An acidic stripe running beside a patch of exposed hydrophobic side chains poses a double problem: a binder must compensate the carboxylates it takes out of water while also fitting the greasy surface next door. Such was the helical site on this target, the CCR4-NOT transcription complex subunit 3 like protein from Protostomia.

Target sequence: MQIRREIERCLKKVSEGVETFEDIWQKVHNATNTNQKEKYEADLKKEIKKLQRLRDQIKTWMASIKN

Starting antibody Fv: VH: QVQLVQSGAEVKKPGSSVKVSCKASGGSLSNSRVSWVRQAPGQGLEWMGWISVRRGRTNYAQKFQGRVIITADESSNTAYMELNSLKSEDTAVYYCAKEEYDFTISDRLTIYRFLGIWGQGTMVTVSS VL: DIVLTQTPLSLPVSLGDQASISCRSSQSLLDGDGDNYLHWYLQKPGQSPKLLIYKASNRASGVPDRFSGSGSGTDFTLKISRVEAEDLGVYFCSQSSLYQPRTFGAGTKLELK

This is the structural model for those sequences.
Amino acid sequence: MQIRREIERCLKKVSEGVETFEDIWQKVHNATNTNQKEKYEADLKKEIKKLQRLRDQIKTWMASIKN
Amino acid sequence: QVQLVQSGAEVKKPGSSVKVSCKASGGSLSNSRVSWVRQAPGQGLEWMGWISVRRGRTNYAQKFQGRVIITADESSNTAYMELNSLKSEDTAVYYCAKEEYDFTISDRLTIYRFLGIWGQGTMVTVSS
Amino acid sequence: DIVLTQTPLSLPVSLGDQASISCRSSQSLLDGDGDNYLHWYLQKPGQSPKLLIYKASNRASGVPDRFSGSGSGTDFTLKISRVEAEDLGVYFCSQSSLYQPRTFGAGTKLELK
């Protein structure tokens, strides 16, 4: 089914996004420069928003399957 | 399901090095972390470190910093742990484990990691 | 490092008994979202460890419902409602707190009387 393939595609993106989030989180923790830390915190916010959008998309597709 | 198969038992002399392999089948390690855990005879479990396979990023327990090298080869789906300057105290079964995760998204992201799939273990005996 | 203290270290039982194993953490394992960084593993004789419980109370795939985990913060409990022969072995708690090296409890050996 087309929707099932889309859910699977999003789940793969979530897996990659989790690793990206943790890499950036480590950079925030290790930053010694205020400008560098602020850059990584901004990158972290972007990654969280990306994962939120993927979760919301999956929820929407899961709801349409219930019908 | 992913399975992890480790290289065979090794007998080593003090001062030498050992490199244990951990090959995955049934799934890719690329977006995973692999941890290494050892267990001395009759003892508990001791975490040594992990590698993020695709990214090559490592984290070592302080006790092993400078003696352990954890690597991975994404194309062969295999992780490796090398322990240098072996001592008799390093006699143990060495396990690899694929990390699995759970996560929660609310106003923040929280990630929980645990050792979901373990290899069969590799006995390394260090004796003169 | 976060120290996990398991009690008892040895737990002799008869088949069909209830069993209870405690794990106490030197620091809180509770996250702001209400979940805990505490996991349980079972190592059967001659085998590698296997995940039993994750996030204090969630059973891993294929784990019978006679196993239950509870607790939060610093005090955690693993219960087995009716011990079967396949449950014998050593139980380890483990923590995966952020910014901390992973640690294990010393283990609780579940064995026949």

All structures and effects described here came from computation, and none from experiment. Binder residues are marked HC (heavy chain) or LC (light chain), unmarked residues are the target's, and numbering is sequential along each chain.

The first mutant carried HC S52Y, replacing a CDR-H2 serine that hydrogen-bonded to Glu19. This sequence was predicted to bind more tightly and became the parent, the design on which further substitutions were made. The tyrosine lay against Glu16 and Glu19 and hydrogen-bonded to Glu16, while HC Asn31 gained contacts with Lys12 and Glu16. The added coverage probably outweighed a lost salt bridge between HC Arg55 and Asp23.

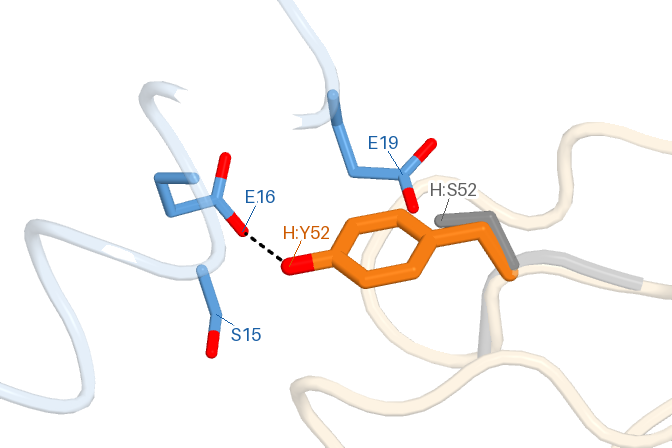
HC S52Y near Glu16 and Glu19, with the old binder overlaid on the new pose (old side chain gray, new orange, target residues blue). These views use one predicted model apiece and draw its polar contacts as dashes; the text goes by what most predictions agree on, which may be fewer bonds.

HC D102K and R113K altered two CDR-H3 residues: an aspartate with no lasting target contact and an arginine paired with Glu19 and Glu22. The computed verdict was a large loss. No reliable pose emerged. Lysine may have bridged the glutamates less well than arginine's broad guanidinium, though the charge reversal could also have been responsible.

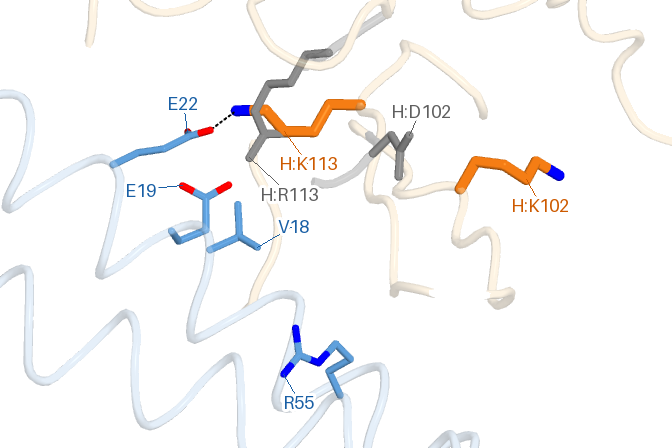
HC D102K and R113K with target Val18, Glu19, Glu22 and Arg55.

HC R54S, Y101A and I105D replaced an arginine paired with Glu16, a tyrosine covering Val14, Ser15 and Val18, and an isoleucine against Leu51, Gln52 and target Arg55. In this binder, they sharply reduced predicted binding. The complex could not be modelled with confidence, plausibly because a salt bridge and nonpolar packing were removed together.

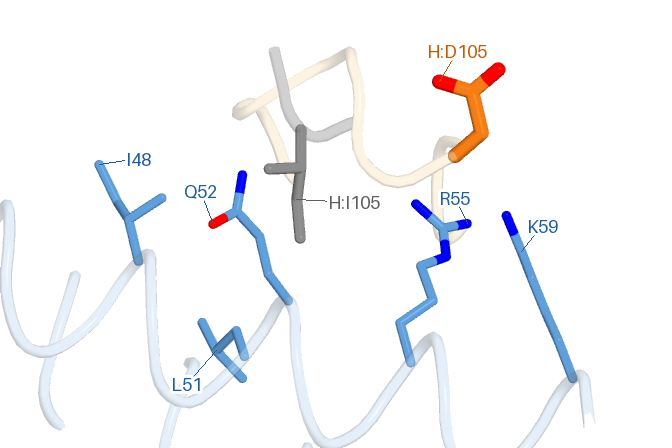
HC I105D laid onto the parent's pose near target Leu51, Gln52 and Arg55.

HC Y52Q and L109F changed the tyrosine on Glu16 and Glu19 and a CDR-H3 leucine on Phe21, Ile48 and Leu51. The resulting sequence was expected to bind more loosely. Phenylalanine kept the leucine's partners and added Val18, but glutamine touched only Glu19, and HC Asn31 lost its contacts. The thinner coverage of Glu16 seemed the likelier cause, although neither substitution was tested alone.

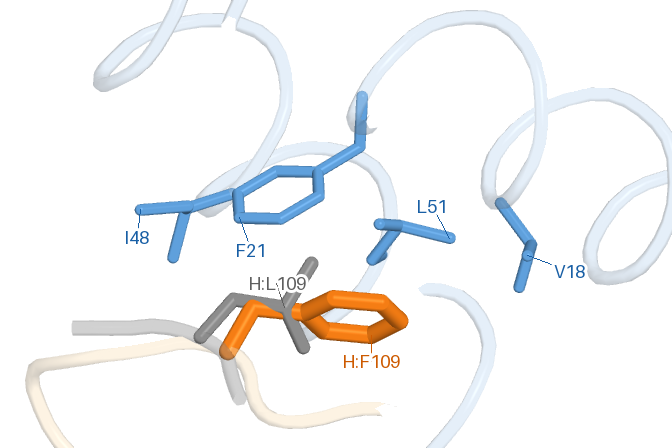
HC L109F among Val18, Phe21, Ile48 and Leu51.

HC N31G removed the CDR-H1 side chain that touched Lys12 and hydrogen-bonded to Glu16. The prediction came back as a loss. Glycine made no persistent contact, suggesting that the asparagine's interactions helped or that glycine loosened the loop.

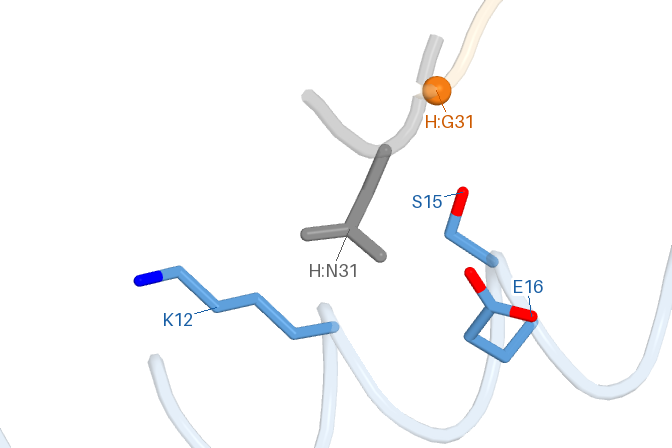
HC N31G beside Lys12, Ser15 and Glu16.

HC R55N, R57L and Y101W exchanged an arginine bonded to Glu16 and Thr20, another paired with Glu19 and Asp23, and the tyrosine hydrogen-bonded to Ser15. Together they greatly weakened modelled binding. No dependable pose remained. Withdrawing two positive charges from the acidic stripe was a likely cost, and tryptophan may also have fitted poorly.

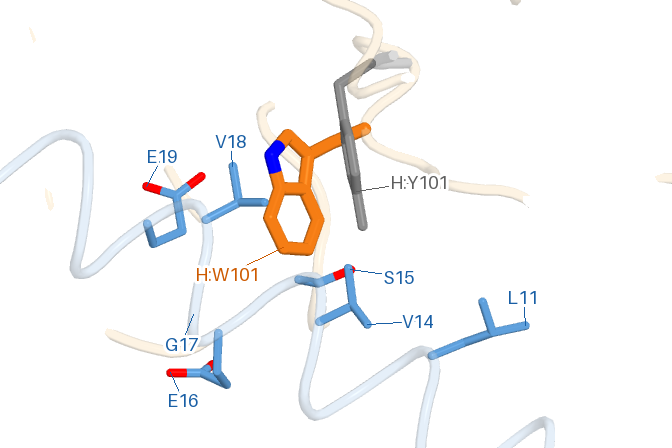
HC Y101W laid onto the parent's pose near Val14, Ser15 and Val18.

HC R54L, Y101D and F103W replaced an arginine on Glu16, the tyrosine over Ser15 and Val18, and a phenylalanine against Val14 and target Arg55. This mutant was predicted to bind far more loosely. Its placement was uncertain, but losing a cation and adding a carboxylate could well have disfavored approach to an acidic helix.

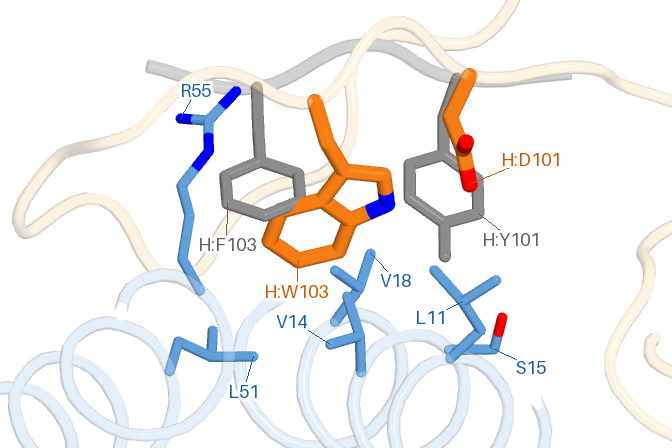
HC Y101D and F103W laid onto the parent's pose near Val14, Ser15 and Val18.

HC I111M and R113N changed an isoleucine resting on Val18, Phe21 and Glu22 and the arginine bridging Glu19 and Glu22. The calculation returned a heavy loss, with no trustworthy pose. Both mutants lacking HC Arg113 had thus fared badly, which pointed to its salt bridges without isolating them.

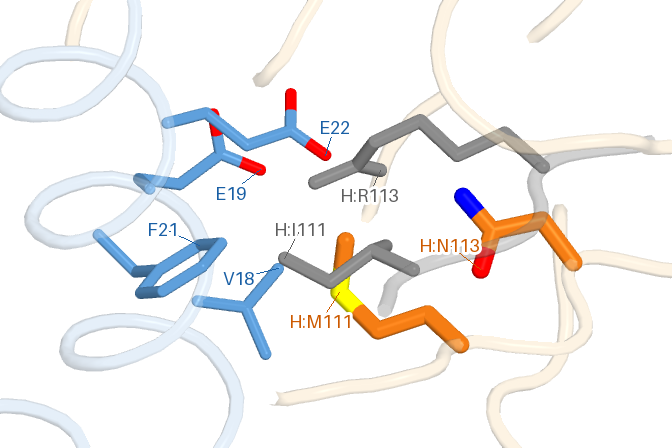
HC I111M and R113N with Val18, Glu19, Phe21 and Glu22.

HC R55G, F103W and S106I replaced the arginine on Glu16 and Thr20, the phenylalanine on Val14 and target Arg55, and a serine that grazed Gln52. These substitutions reduced predicted binding. The pose shifted: glycine had no stable partner, tryptophan met Leu11, and isoleucine met target Arg55. HC Ile105 left Leu51 and Gln52, and HC Leu109 left Phe21, so added bulk may have unseated CDR-H3, compounding the lost charge.

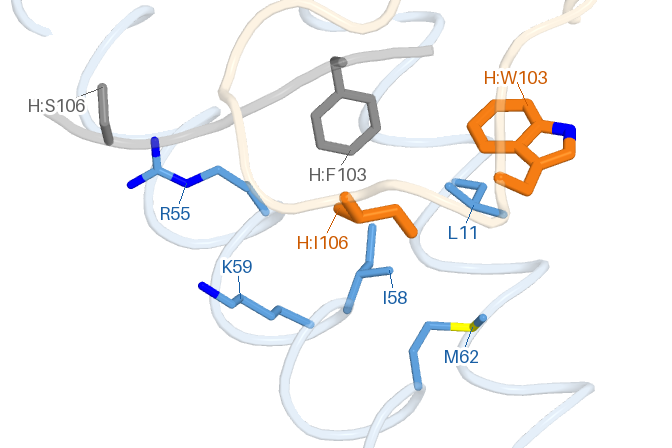
HC F103W and S106I near target Leu11 and Arg55, with the old binder overlaid on the new pose.

In CDR-L3, LC L98G and Y99F changed a leucine against Trp25 and a tyrosine against Trp25, Gln26 and His29. The sequence containing both was computed to bind more tightly and became the parent. Phenylalanine kept the tyrosine's partners, glycine only brushed Trp25, and HC Leu109 lost touch with Leu51. The hydroxyl appeared dispensable, but the contacts did not explain the gain.

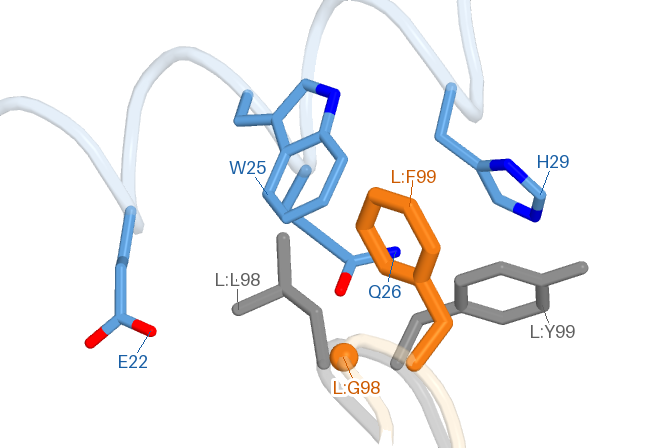
LC L98G and Y99F beside Trp25, Gln26 and His29.

HC L109W and I111Y, with LC F99D, replaced the leucine on Phe21 and Ile48, the isoleucine on Val18, Phe21 and Glu22, and the ring beside Trp25. The predicted verdict was a large loss. The binder adopted a different pose, with tryptophan on Lys50, tyrosine on Glu47, and aspartate paired with Arg5 but close to the like-charged Glu8. Presumably the original nonpolar surface could not accommodate the larger rings and new charge together.

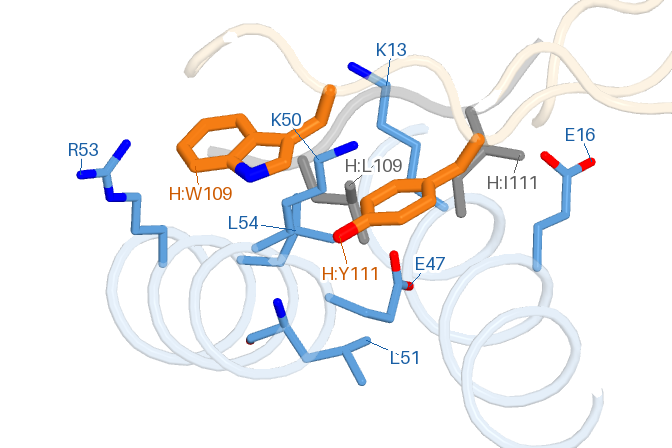
HC L109W and I111Y near Glu47 and Lys50, with the old binder overlaid on the new pose.

HC R54Y, Y101L and L109I altered an arginine paired with Glu16, the tyrosine on Val14, Ser15 and Val18, and the leucine on Phe21 and Ile48. In this background they lowered modelled binding. Isoleucine added Leu51, but the new tyrosine merely leaned on Glu16 and the new leucine reached only Val18. Extra packing apparently did not repay the lost salt bridge and Ser15 hydrogen bonds.

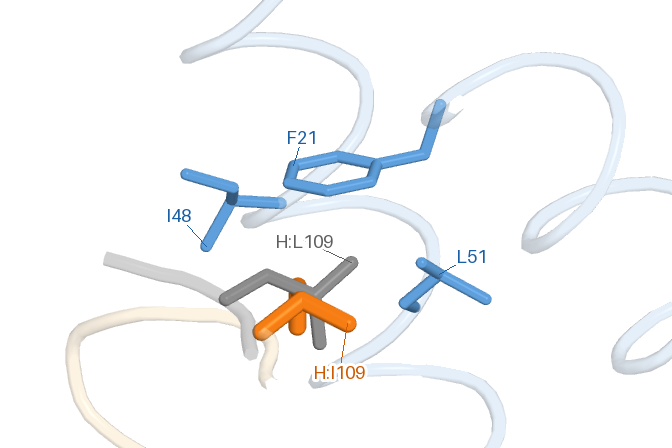
HC L109I among Phe21, Ile48 and Leu51.

HC R54M, Y101D and S106I changed the same arginine on Glu16 and tyrosine on Ser15, plus the serine at the edge of Gln52. This sequence was expected to bind much more loosely and could not be placed reliably. As in the earlier mutant with HC Y101D, a more negative surface may have been repelled by the acidic stripe.

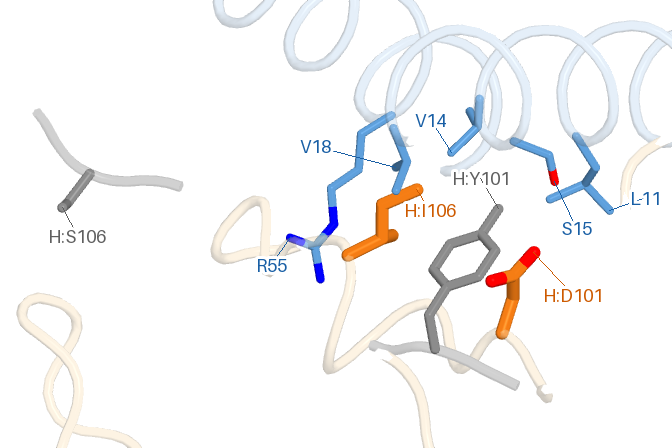
HC Y101D and S106I laid onto the parent's pose near target Ser15, Val18 and Arg55.

HC N31G, Y52S and R55L replaced the asparagine on Lys12, the tyrosine on Glu16 and Glu19, and the arginine on Glu16 and Thr20. The computed result was a loss. Glycine only skimmed the helix, serine recovered its hydrogen bond to Glu19, and leucine lay against Glu19 and Asp23, whose charges it could not offset. HC Arg57 also lost its bridge to Glu19. The earlier single substitutions suggested that both glycine and serine shared in the cost.

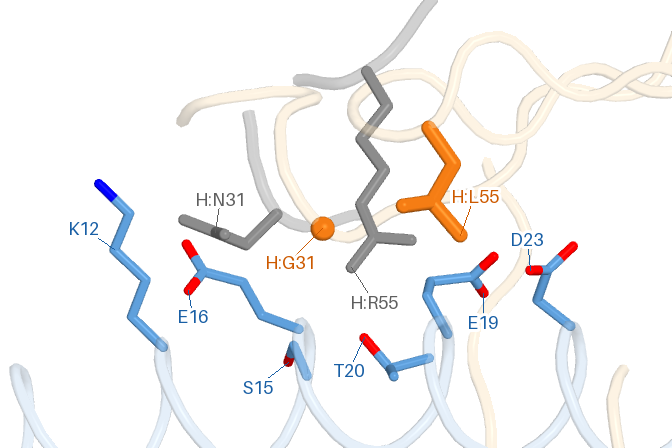
HC N31G and R55L with Lys12, Glu16, Glu19, Thr20 and Asp23.

HC F103V, L109V and I111V shortened the phenylalanine on Val14 and target Arg55, the leucine on Phe21 and Ile48, and the isoleucine on Val18, Phe21 and Glu22. In this binder, they boosted predicted binding and were kept. HC Val103 moved to Val18, HC Val109 added Leu51, and HC Val111 retained its partners. The backbones of HC Ile105 and HC Ser106 gained hydrogen bonds to target Arg55 and Gln52, respectively. Compact, beta-branched side chains may have let the loop settle better, though no single valine could be credited.

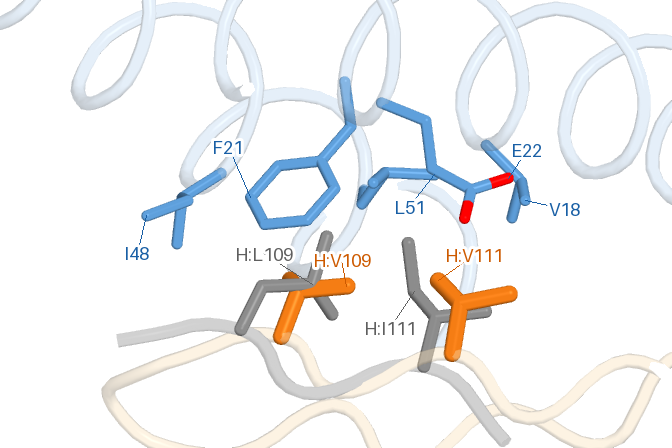
HC L109V and I111V against Val18, Phe21, Glu22, Ile48 and Leu51.

That mutant was the best overall, combining HC S52Y, F103V, L109V and I111V with LC L98G and Y99F. It was predicted to bind far better than the start, with moderate confidence in the modelled interface.

Final sequence: VH: QVQLVQSGAEVKKPGSSVKVSCKASGGSLSNSRVSWVRQAPGQGLEWMGWIYVRRGRTNYAQKFQGRVIITADESSNTAYMELNSLKSEDTAVYYCAKEEYDVTISDRVTVYRFLGIWGQGTMVTVSS VL: DIVLTQTPLSLPVSLGDQASISCRSSQSLLDGDGDNYLHWYLQKPGQSPKLLIYKASNRASGVPDRFSGSGSGTDFTLKISRVEAEDLGVYFCSQSSGFQPRTFGAGTKLELK

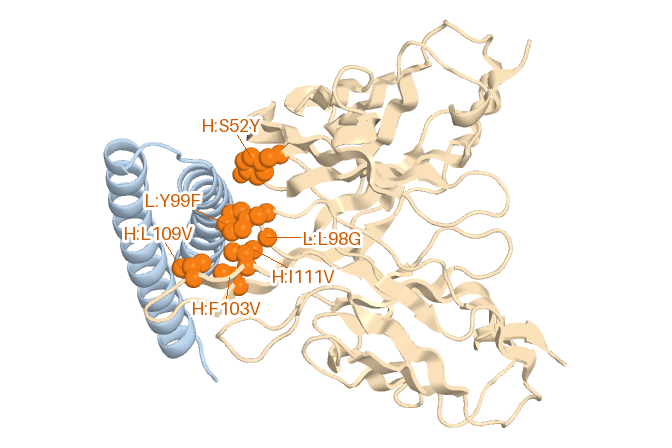
The final complex, with the target pale blue, the binder pale orange and side chains that differ from the start as orange spheres.

The predictions favored a binder that met the acidic stripe of Glu16, Glu19, Glu22 and Asp23 with arginines, at HC 33 (never varied), 54, 55, 57 and 113. They favored tyrosine at HC 52 over Glu16 and Glu19, tyrosine at HC 101 over Ser15 and Val18, and asparagine rather than glycine at HC 31. The nonpolar patch of Val18, Phe21, Ile48 and Leu51 was best served by valines at HC 103, 109 and 111 alongside HC Ile105, while an aromatic ring at LC 99 covered Trp25 and His29. Although most evidence came from combined substitutions, the predictions argued against removing the arginines, placing aspartate at packing positions, or crowding CDR-H3 with larger rings.